The starting design is a 91-residue minibinder that lays two helices against the bacterial thiamine biosynthesis protein ThiS. All structures and binding effects described here come from computation, and none is an experimental measurement.

Target sequence: MADKPVFFVNGNKLPWKEGLVVADALKMMNYTFKMLVIKMNGELIKRENWQTTPIPENADIKVIHLISGG

Starting design: DSLDIDLKVSKDKGNEATVTITVNGKPKTITFEYDEDEDNEDKVLEVSDELWDFLEEHGASLRVISRVLNAFVRLLKRVGGGTLRWHLYVQ

A model of the two together, with the target as the first chain:
Amino acid sequence: MADKPVFFVNGNKLPWKEGLVVADALKMMNYTFKMLVIKMNGELIKRENWQTTPIPENADIKVIHLISGG
Amino acid sequence: DSLDIDLKVSKDKGNEATVTITVNGKPKTITFEYDEDEDNEDKVLEVSDELWDFLEEHGASLRVISRVLNAFVRLLKRVGGGTLRWHLYVQ
């Protein structure tokens, strides 16, 4: 039970506040990688929309890093 | 319960690649434009999303999905592609 609003990135609970966008979640998790596949609540969030897509309260964000140099 | 995953990547007809993923005997095949001399990042991400959906639909965890998607990228970079298989136990 949480007194404050939250959302989730790869199962990690993070503090939510109004105005957060997907790019903010990446910054909070220190995900600086280029090749990321991101889904929020089951929907793909394309790279071009990371800076503009708002995060709803209790969102389930899943991020996979594709290691292109491997 | 278990997941039996087969991932095959082949590169045919010059500028095309094909990925076939089979999970517990159920296949999905995707053919896409792939030019080794060009930037394929957007296409790789699109195909990865389709593979992600398929794996998730068949009970794969995020860790398994990440492992398989990264294998997909590695096979794409190999001359001629390749095949990888996993037999995994699900809790």

On the binder's first helix, Trp52 rests on target strand residues Val37, Lys39, Lys62 and Ile64, while Leu45 meets target Met35. Acidic binder residues form salt bridges around them: Glu41 with target Lys34 and Arg47, Asp49 and Asp53 with target Lys39, and Glu56 with target Lys62.

The second helix covers target Ile64 and Leu66 using Leu62, Ile65, Ser66, Leu69 and Val73. Its Asn70 hydrogen-bonds to the target backbone at His65 and Ile67, and its Arg74 and Lys77 reach the target's C-terminal tail. This design is the initial baseline, and a variant replaces the baseline only by ranking better.

## Design 1: Trp52Leu

Trp52Leu puts a smaller aliphatic side chain in place of the ring covering target Val37, Lys39, Lys62 and Ile64. The design is predicted to bind far worse. It has no reliable placement on the target, so poor filling of this patch by leucine is only a possible explanation.

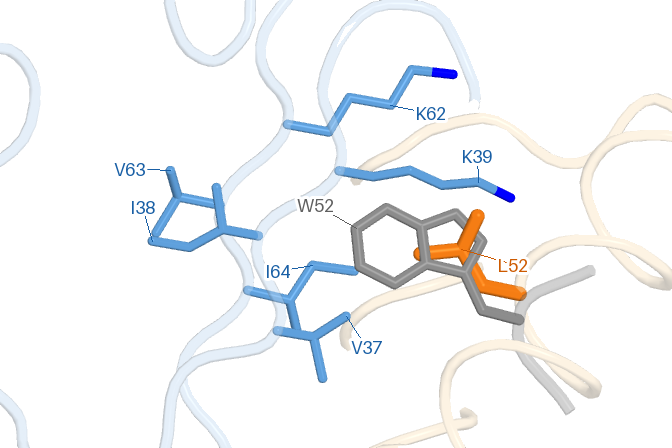
Trp52Leu, with the old side chain in gray, the new one in orange, and target residues including Val37, Lys39 and Ile64 in blue. Only one of the repeated predictions is pictured each time, with dashes for its possible hydrogen bonds; the text goes by what most predictions agree on, which may be fewer bonds.

## Design 2: Trp52Met + Asn70Val

Trp52Met replaces the same ring with a flexible chain, while Asn70Val removes the amide bonded to the backbone of target His65 and Ile67. The pair comes out far behind in the prediction. No trustworthy pose emerges, and lost packing, lost hydrogen bonding or both could be responsible.

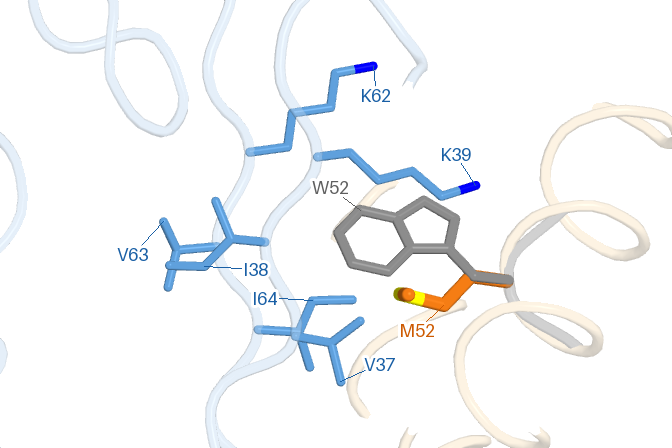
Trp52Met, overlaid on the earlier design's pose, near target Val37, Lys39, Lys62 and Ile64.

## Design 3: Trp52Ile

Trp52Ile sets a beta-branched side chain where tryptophan spans the target strands. Predicted affinity is about unchanged. Isoleucine keeps contact with target Lys39 and Ile64, binder Leu45 gains target Val37, and binder Ile65 and Ser66 leave target Ile64. The interface appears able to adjust to a smaller residue, though the contacts do not explain why isoleucine is tolerated and leucine is not.

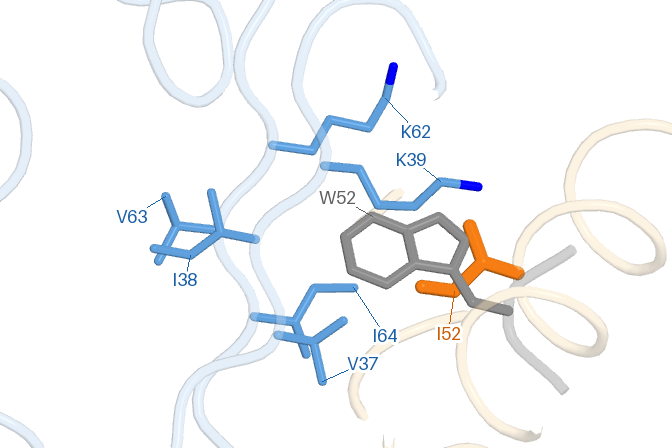
Trp52Ile beside target Val37, Lys39, Lys62 and Ile64.

## Design 4: Val73Glu

Val73Glu introduces an acid where valine touches target Leu66. The design ranks about level with the baseline. Glutamate still meets Leu66, adds target Ser68 and hydrogen-bonds to the backbone of target Gly69. These gains may be offset by the cost of drawing a carboxylate partly out of water.

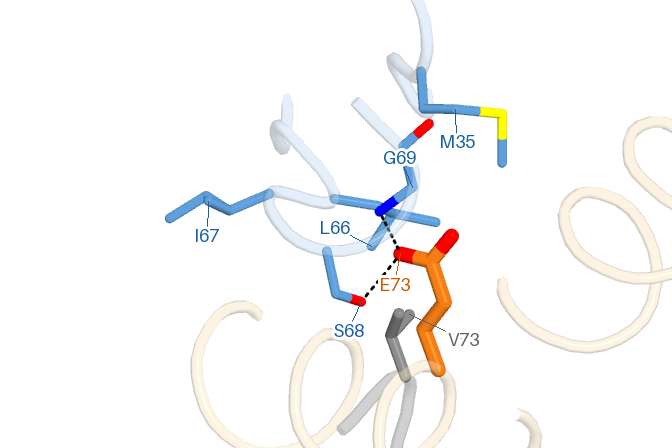
Val73Glu with target Leu66, Ser68 and Gly69.

## Design 5: Ile65Ser + Leu69Lys

Ile65Ser + Leu69Lys makes the second helix more polar where Ile65 meets target Ile64 and Leu69 spans target Ile64 and Leu66. Predicted affinity decreases sharply. The binder's placement is too uncertain to read contacts, but a hydroxyl and a charged amine are probably poor partners for this nonpolar surface.

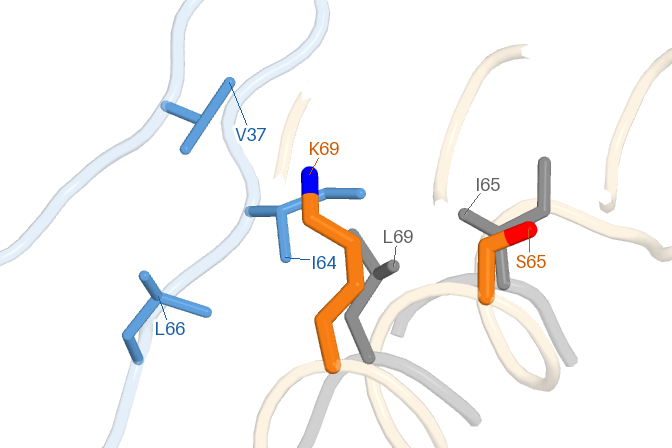
Ile65Ser + Leu69Lys near target Val37, Ile64 and Leu66.

## Design 6: Ile65Phe + Asn70Phe

Ile65Phe enlarges a side chain lying against target Ile64, and Asn70Phe replaces the amide that holds the target backbone on either side of Leu66. This design is expected to be a much weaker binder. There is no dependable pose, leaving crowding by the rings and loss of hydrogen bonding as plausible but unseparated causes.

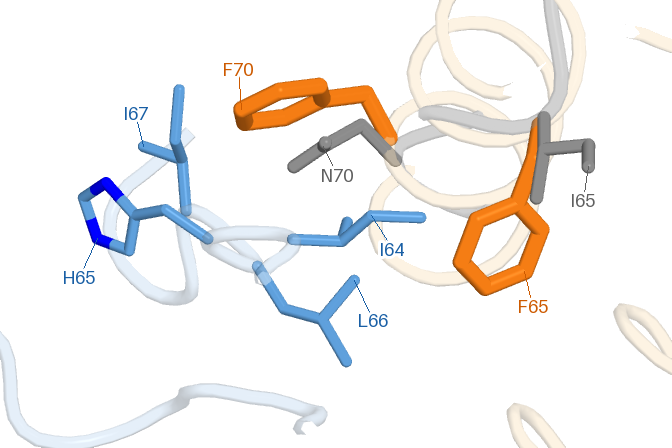
Ile65Phe + Asn70Phe, overlaid on the earlier design's pose, with target Ile64, His65, Leu66 and Ile67.

## Design 7: Lys77Gly

Lys77Gly removes a side chain that touches target Ser68 and hydrogen-bonds to its backbone. The prediction hardly moves. Glycine makes no lasting contact with the target, which suggests that this link to the tail contributes little.

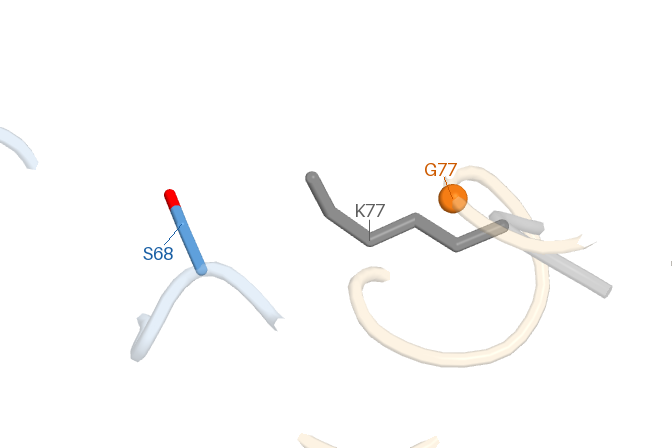
Lys77Gly beside target Ser68.

## Design 8: Val79Ile

Val79Ile slightly enlarges a binder loop residue that has no persistent target contact. The design comes out about even with the baseline. Isoleucine also stays clear of the target, as is consistent with a conservative change outside the interface.

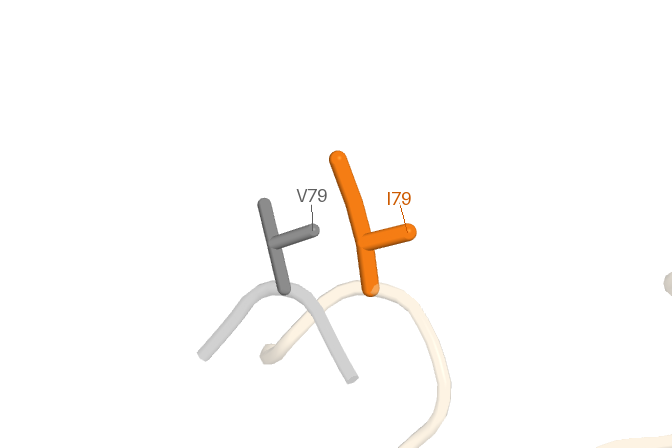
Val79Ile, with no target residue near enough to be drawn.

## Design 9: Leu69Lys

Leu69Lys, now alone, places a charge where leucine covers target Ile64 and Leu66. It ranks far worse. As in design 5, no reliable pose is found, so this mutation is enough to cause a large loss without Ile65Ser. The likely reason is the cost of burying an amine against hydrophobic side chains.

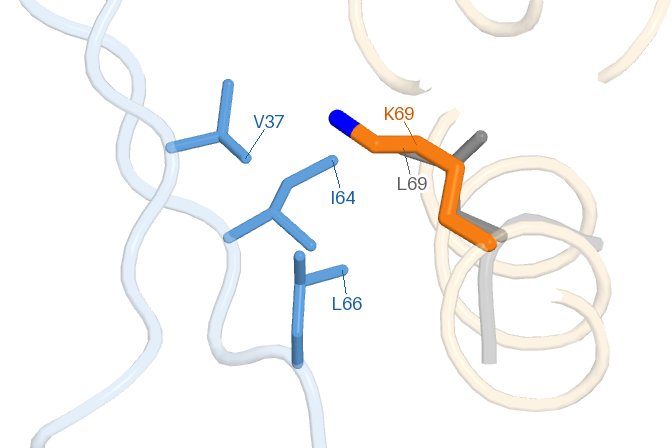
Leu69Lys with target Val37, Ile64 and Leu66.

## Design 10: Trp52Tyr

Trp52Tyr offers a smaller aromatic ring to the patch that tryptophan covers, target Val37, Lys39, Lys62 and Ile64. The design is predicted to bind about as well as the baseline. Tyrosine retains Lys39 and Ile64. Binder Glu56 loses its salt bridge to target Lys62, while target Arg47 gains one from binder Asp42 and packing from binder Leu45, changes that may balance out.

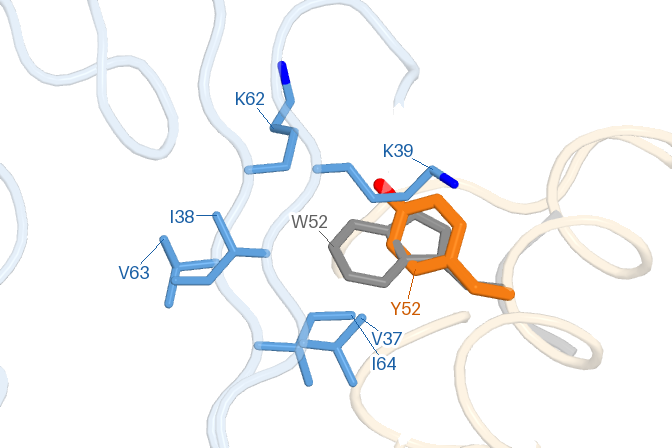
Trp52Tyr near target Val37, Lys39, Lys62 and Ile64.

## Design 11: Trp52Gln

Trp52Gln exchanges the ring lying across the target strands for a polar amide. Predicted affinity decreases greatly. The pose is uncertain, but glutamine presumably offers too little nonpolar surface to target Ile64 and its neighbors.

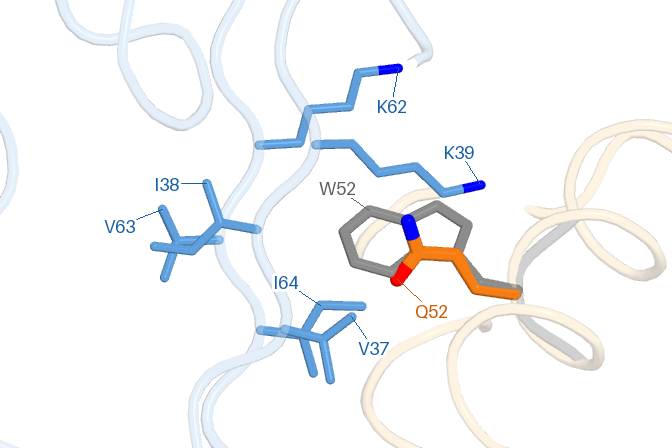
Trp52Gln, overlaid on the earlier design's pose, beside target Val37, Lys39 and Ile64.

## Design 12: Asp49Ser

Asp49Ser removes an acid that pairs with target Lys39 and touches target Leu44. The design comes out ahead in the prediction and becomes the baseline, so Ser49 is carried forward. Serine keeps the Leu44 contact without the salt bridge. A small neutral residue may be easier to accommodate beside leucine, especially as binder Asp53 already offers Lys39 a countercharge.

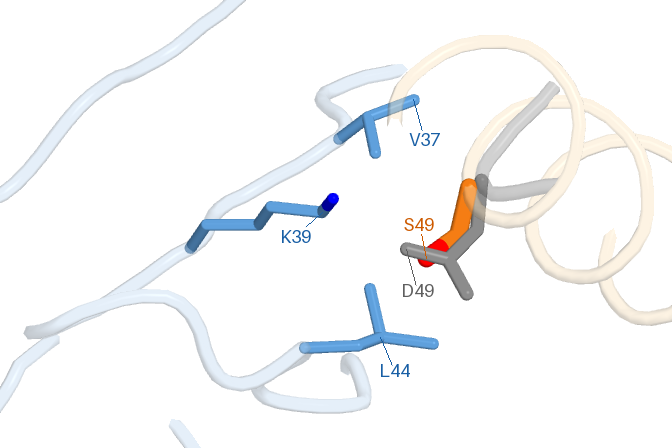
Asp49Ser with target Val37, Lys39 and Leu44.

## Design 13: Ser48Asn + Ser49Val

Ser48Asn enlarges a residue that only grazes target Val37 and Leu66, and Ser49Val changes the one against target Leu44. The pair is predicted to bind worse than the new baseline. Binder Val49 still meets Leu44 and Asn48 just brushes Leu66, while binder Glu41 loses its packing against target Met35. Extra bulk at either position may shift the first helix.

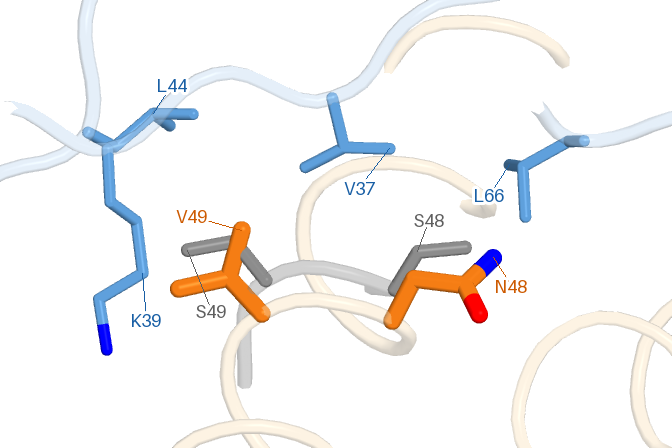
Ser48Asn + Ser49Val near target Val37, Lys39, Leu44 and Leu66.

## Design 14: Leu45Asp + Lys77Phe

Leu45Asp replaces the leucine against target Met35, and Lys77Phe replaces the lysine against target Ser68. The design ranks worse. Binder Phe77 keeps the Ser68 contact, but Asp45 leaves Met35 and only skims target Leu36, Val37 and Leu44. Lost hydrophobic packing at binder position 45 is the likelier cause, although the mutations are not tested separately.

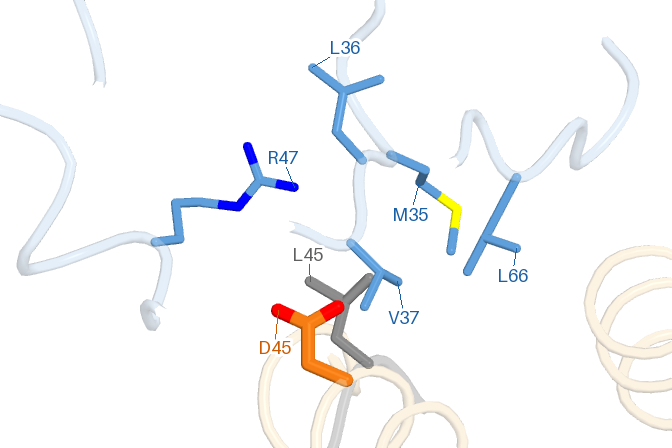
Leu45Asp with target Met35, Leu36, Val37 and Arg47.

## Design 15: Leu45Tyr + Trp52Gln

Leu45Tyr brings a ring to the contact with target Met35, while Trp52Gln removes the ring over target Val37, Lys39, Lys62 and Ile64. A much weaker binder is expected. Binder Tyr45 reaches target Met35 and Leu66, but Gln52 retains only Lys39.

Elsewhere, binder Glu46 pairs with target Lys46 and binder Ser49 hydrogen-bonds to target Lys39. However, binder Ser66 leaves target Ile64, and binder Asp42 approaches the like charge of target Glu48. Given design 11, Trp52Gln could account for the loss, leaving the effect of tyrosine unknown.

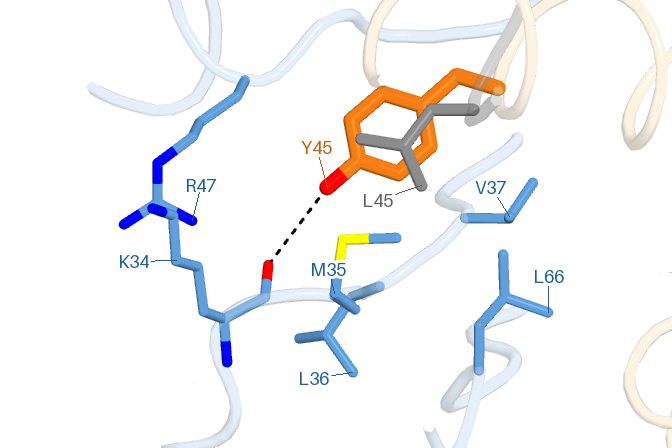
Leu45Tyr beside target Met35, Val37, Arg47 and Leu66.

## Design 16: Leu45Asn + Asn70Leu

Leu45Asn makes the residue against target Met35 polar, and Asn70Leu removes the amide bonded to the backbone of target His65 and Ile67. The design comes out behind in the prediction. Binder Asn45 trades Met35 for a hydrogen bond to the backbone of target Leu36, and binder Leu70 lies along target Leu66, Ile67 and Ser68 without hydrogen bonding. Binder Glu41 adds packing with target Arg47, and binder Glu46 pairs with target Lys46. These gains apparently do not repay what is lost at one or both mutated sites.

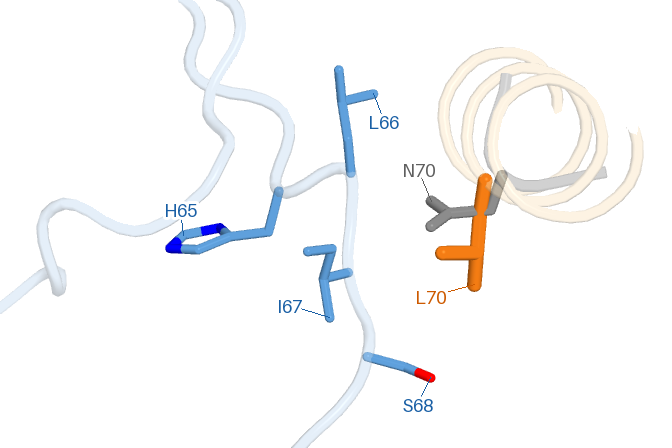
Asn70Leu with target His65, Leu66, Ile67 and Ser68.

## Design 17: Glu36Pro + Lys77Asn

Glu36Pro alters a binder loop residue with no regular target contact, and Lys77Asn shortens the side chain against target Ser68. Predicted affinity stays about the same. The proline remains off the interface and the asparagine scarcely reaches Ser68, again suggesting that binder position 77 matters little.

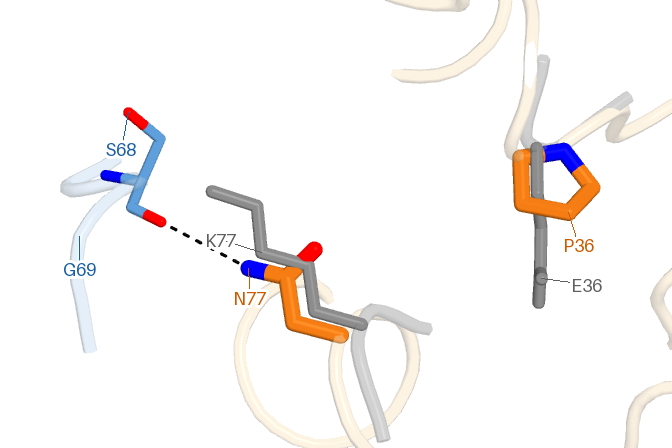
Glu36Pro + Lys77Asn, shown with target Ser68 and Gly69.

## Design 18: Ser48Gly + Ile65Ala

Ser48Gly removes a faint contact with target Val37 and Leu66, and Ile65Ala trims a side chain resting on target Ile64. The design ranks alongside the baseline. Binder Gly48 has no stable contact and Ala65 only grazes Ile64. Neighbors may compensate, since binder Leu45 gains target Leu36 and Arg47, and binder Leu62 gains target Asn10.

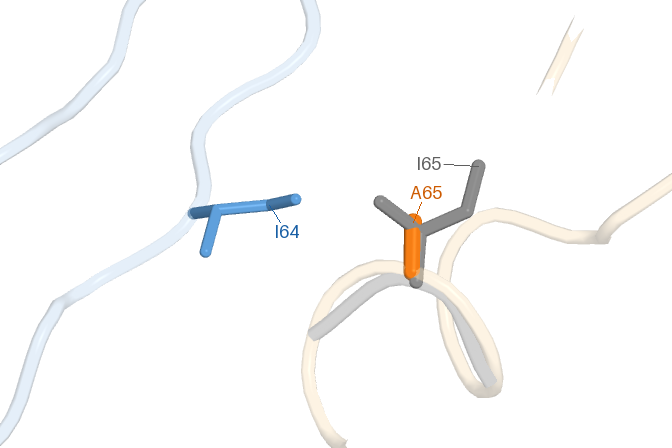
Ile65Ala beside target Ile64.

## Design 19: Leu45Ile + Leu62Arg

Leu45Ile changes the branching of the side chain against target Met35, and Leu62Arg puts a long, charged residue where leucine touches target Ile64. Predicted affinity increases, and both mutations join the baseline.

Binder Ile45 keeps Met35 and extends to target Val37 and Arg47. Binder Arg62 still lies on Ile64 while hydrogen-bonding to target Asn10 and the backbone of target Val63, although binder Ile65 loses its Ile64 contact. Arginine's carbon chain can stand in for leucine while its tip finds polar partners. The gain could come from that, from the broader packing of isoleucine, or from both.

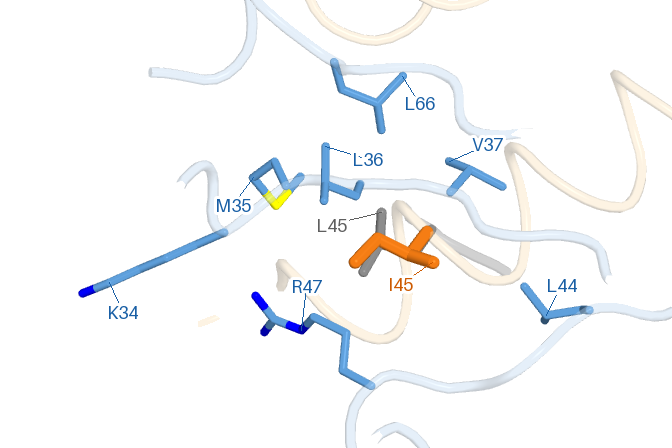
Leu45Ile with target Met35, Val37 and Arg47.

## What ThiS wants from a binder

The best design overall is design 19, which carries Leu45Ile + Asp49Ser + Leu62Arg. It is predicted to bind far better than the starting design, and its interface is modelled with confidence.

Its sequence: DSLDIDLKVSKDKGNEATVTITVNGKPKTITFEYDEDEDNEDKVIEVSSELWDFLEEHGASRRVISRVLNAFVRLLKRVGGGTLRWHLYVQ

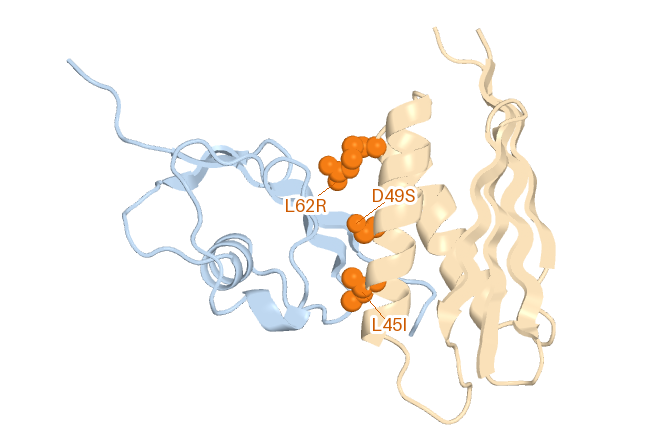
The whole final complex, with the target in pale blue, the binder in pale orange and side chains that differ from the start as orange spheres.

The predictions favor nonpolar cover over target Val37, Ile64 and Leu66, centered on binder positions 52 and 69. Tryptophan, tyrosine and isoleucine serve about equally at 52, whereas leucine and glutamine rank far worse, so hydrophobicity alone is not enough. Position 69 favors leucine strongly over lysine. Binder Asn70 is worth keeping for its bonds to the target backbone: every design replacing it falls behind, though each also carries another mutation.

Around that center, the favored combination has isoleucine at binder position 45 against target Met35, a small neutral serine at 49 beside target Leu44, and arginine at 62 reaching target Asn10 and the Val63 backbone. Only the serine's benefit is isolated. Salt bridges run from binder Glu41 and Asp42 to target Arg47 and from binder Asp53 to target Lys39, but added polar contacts do not reliably improve the prediction.

Paired mutations tentatively argue against small polar residues at binder position 45 and added bulk at 48 and 49. Binder positions 36, 73, 77 and 79, along with trimming at 48 and 65, allow some change without a predicted gain.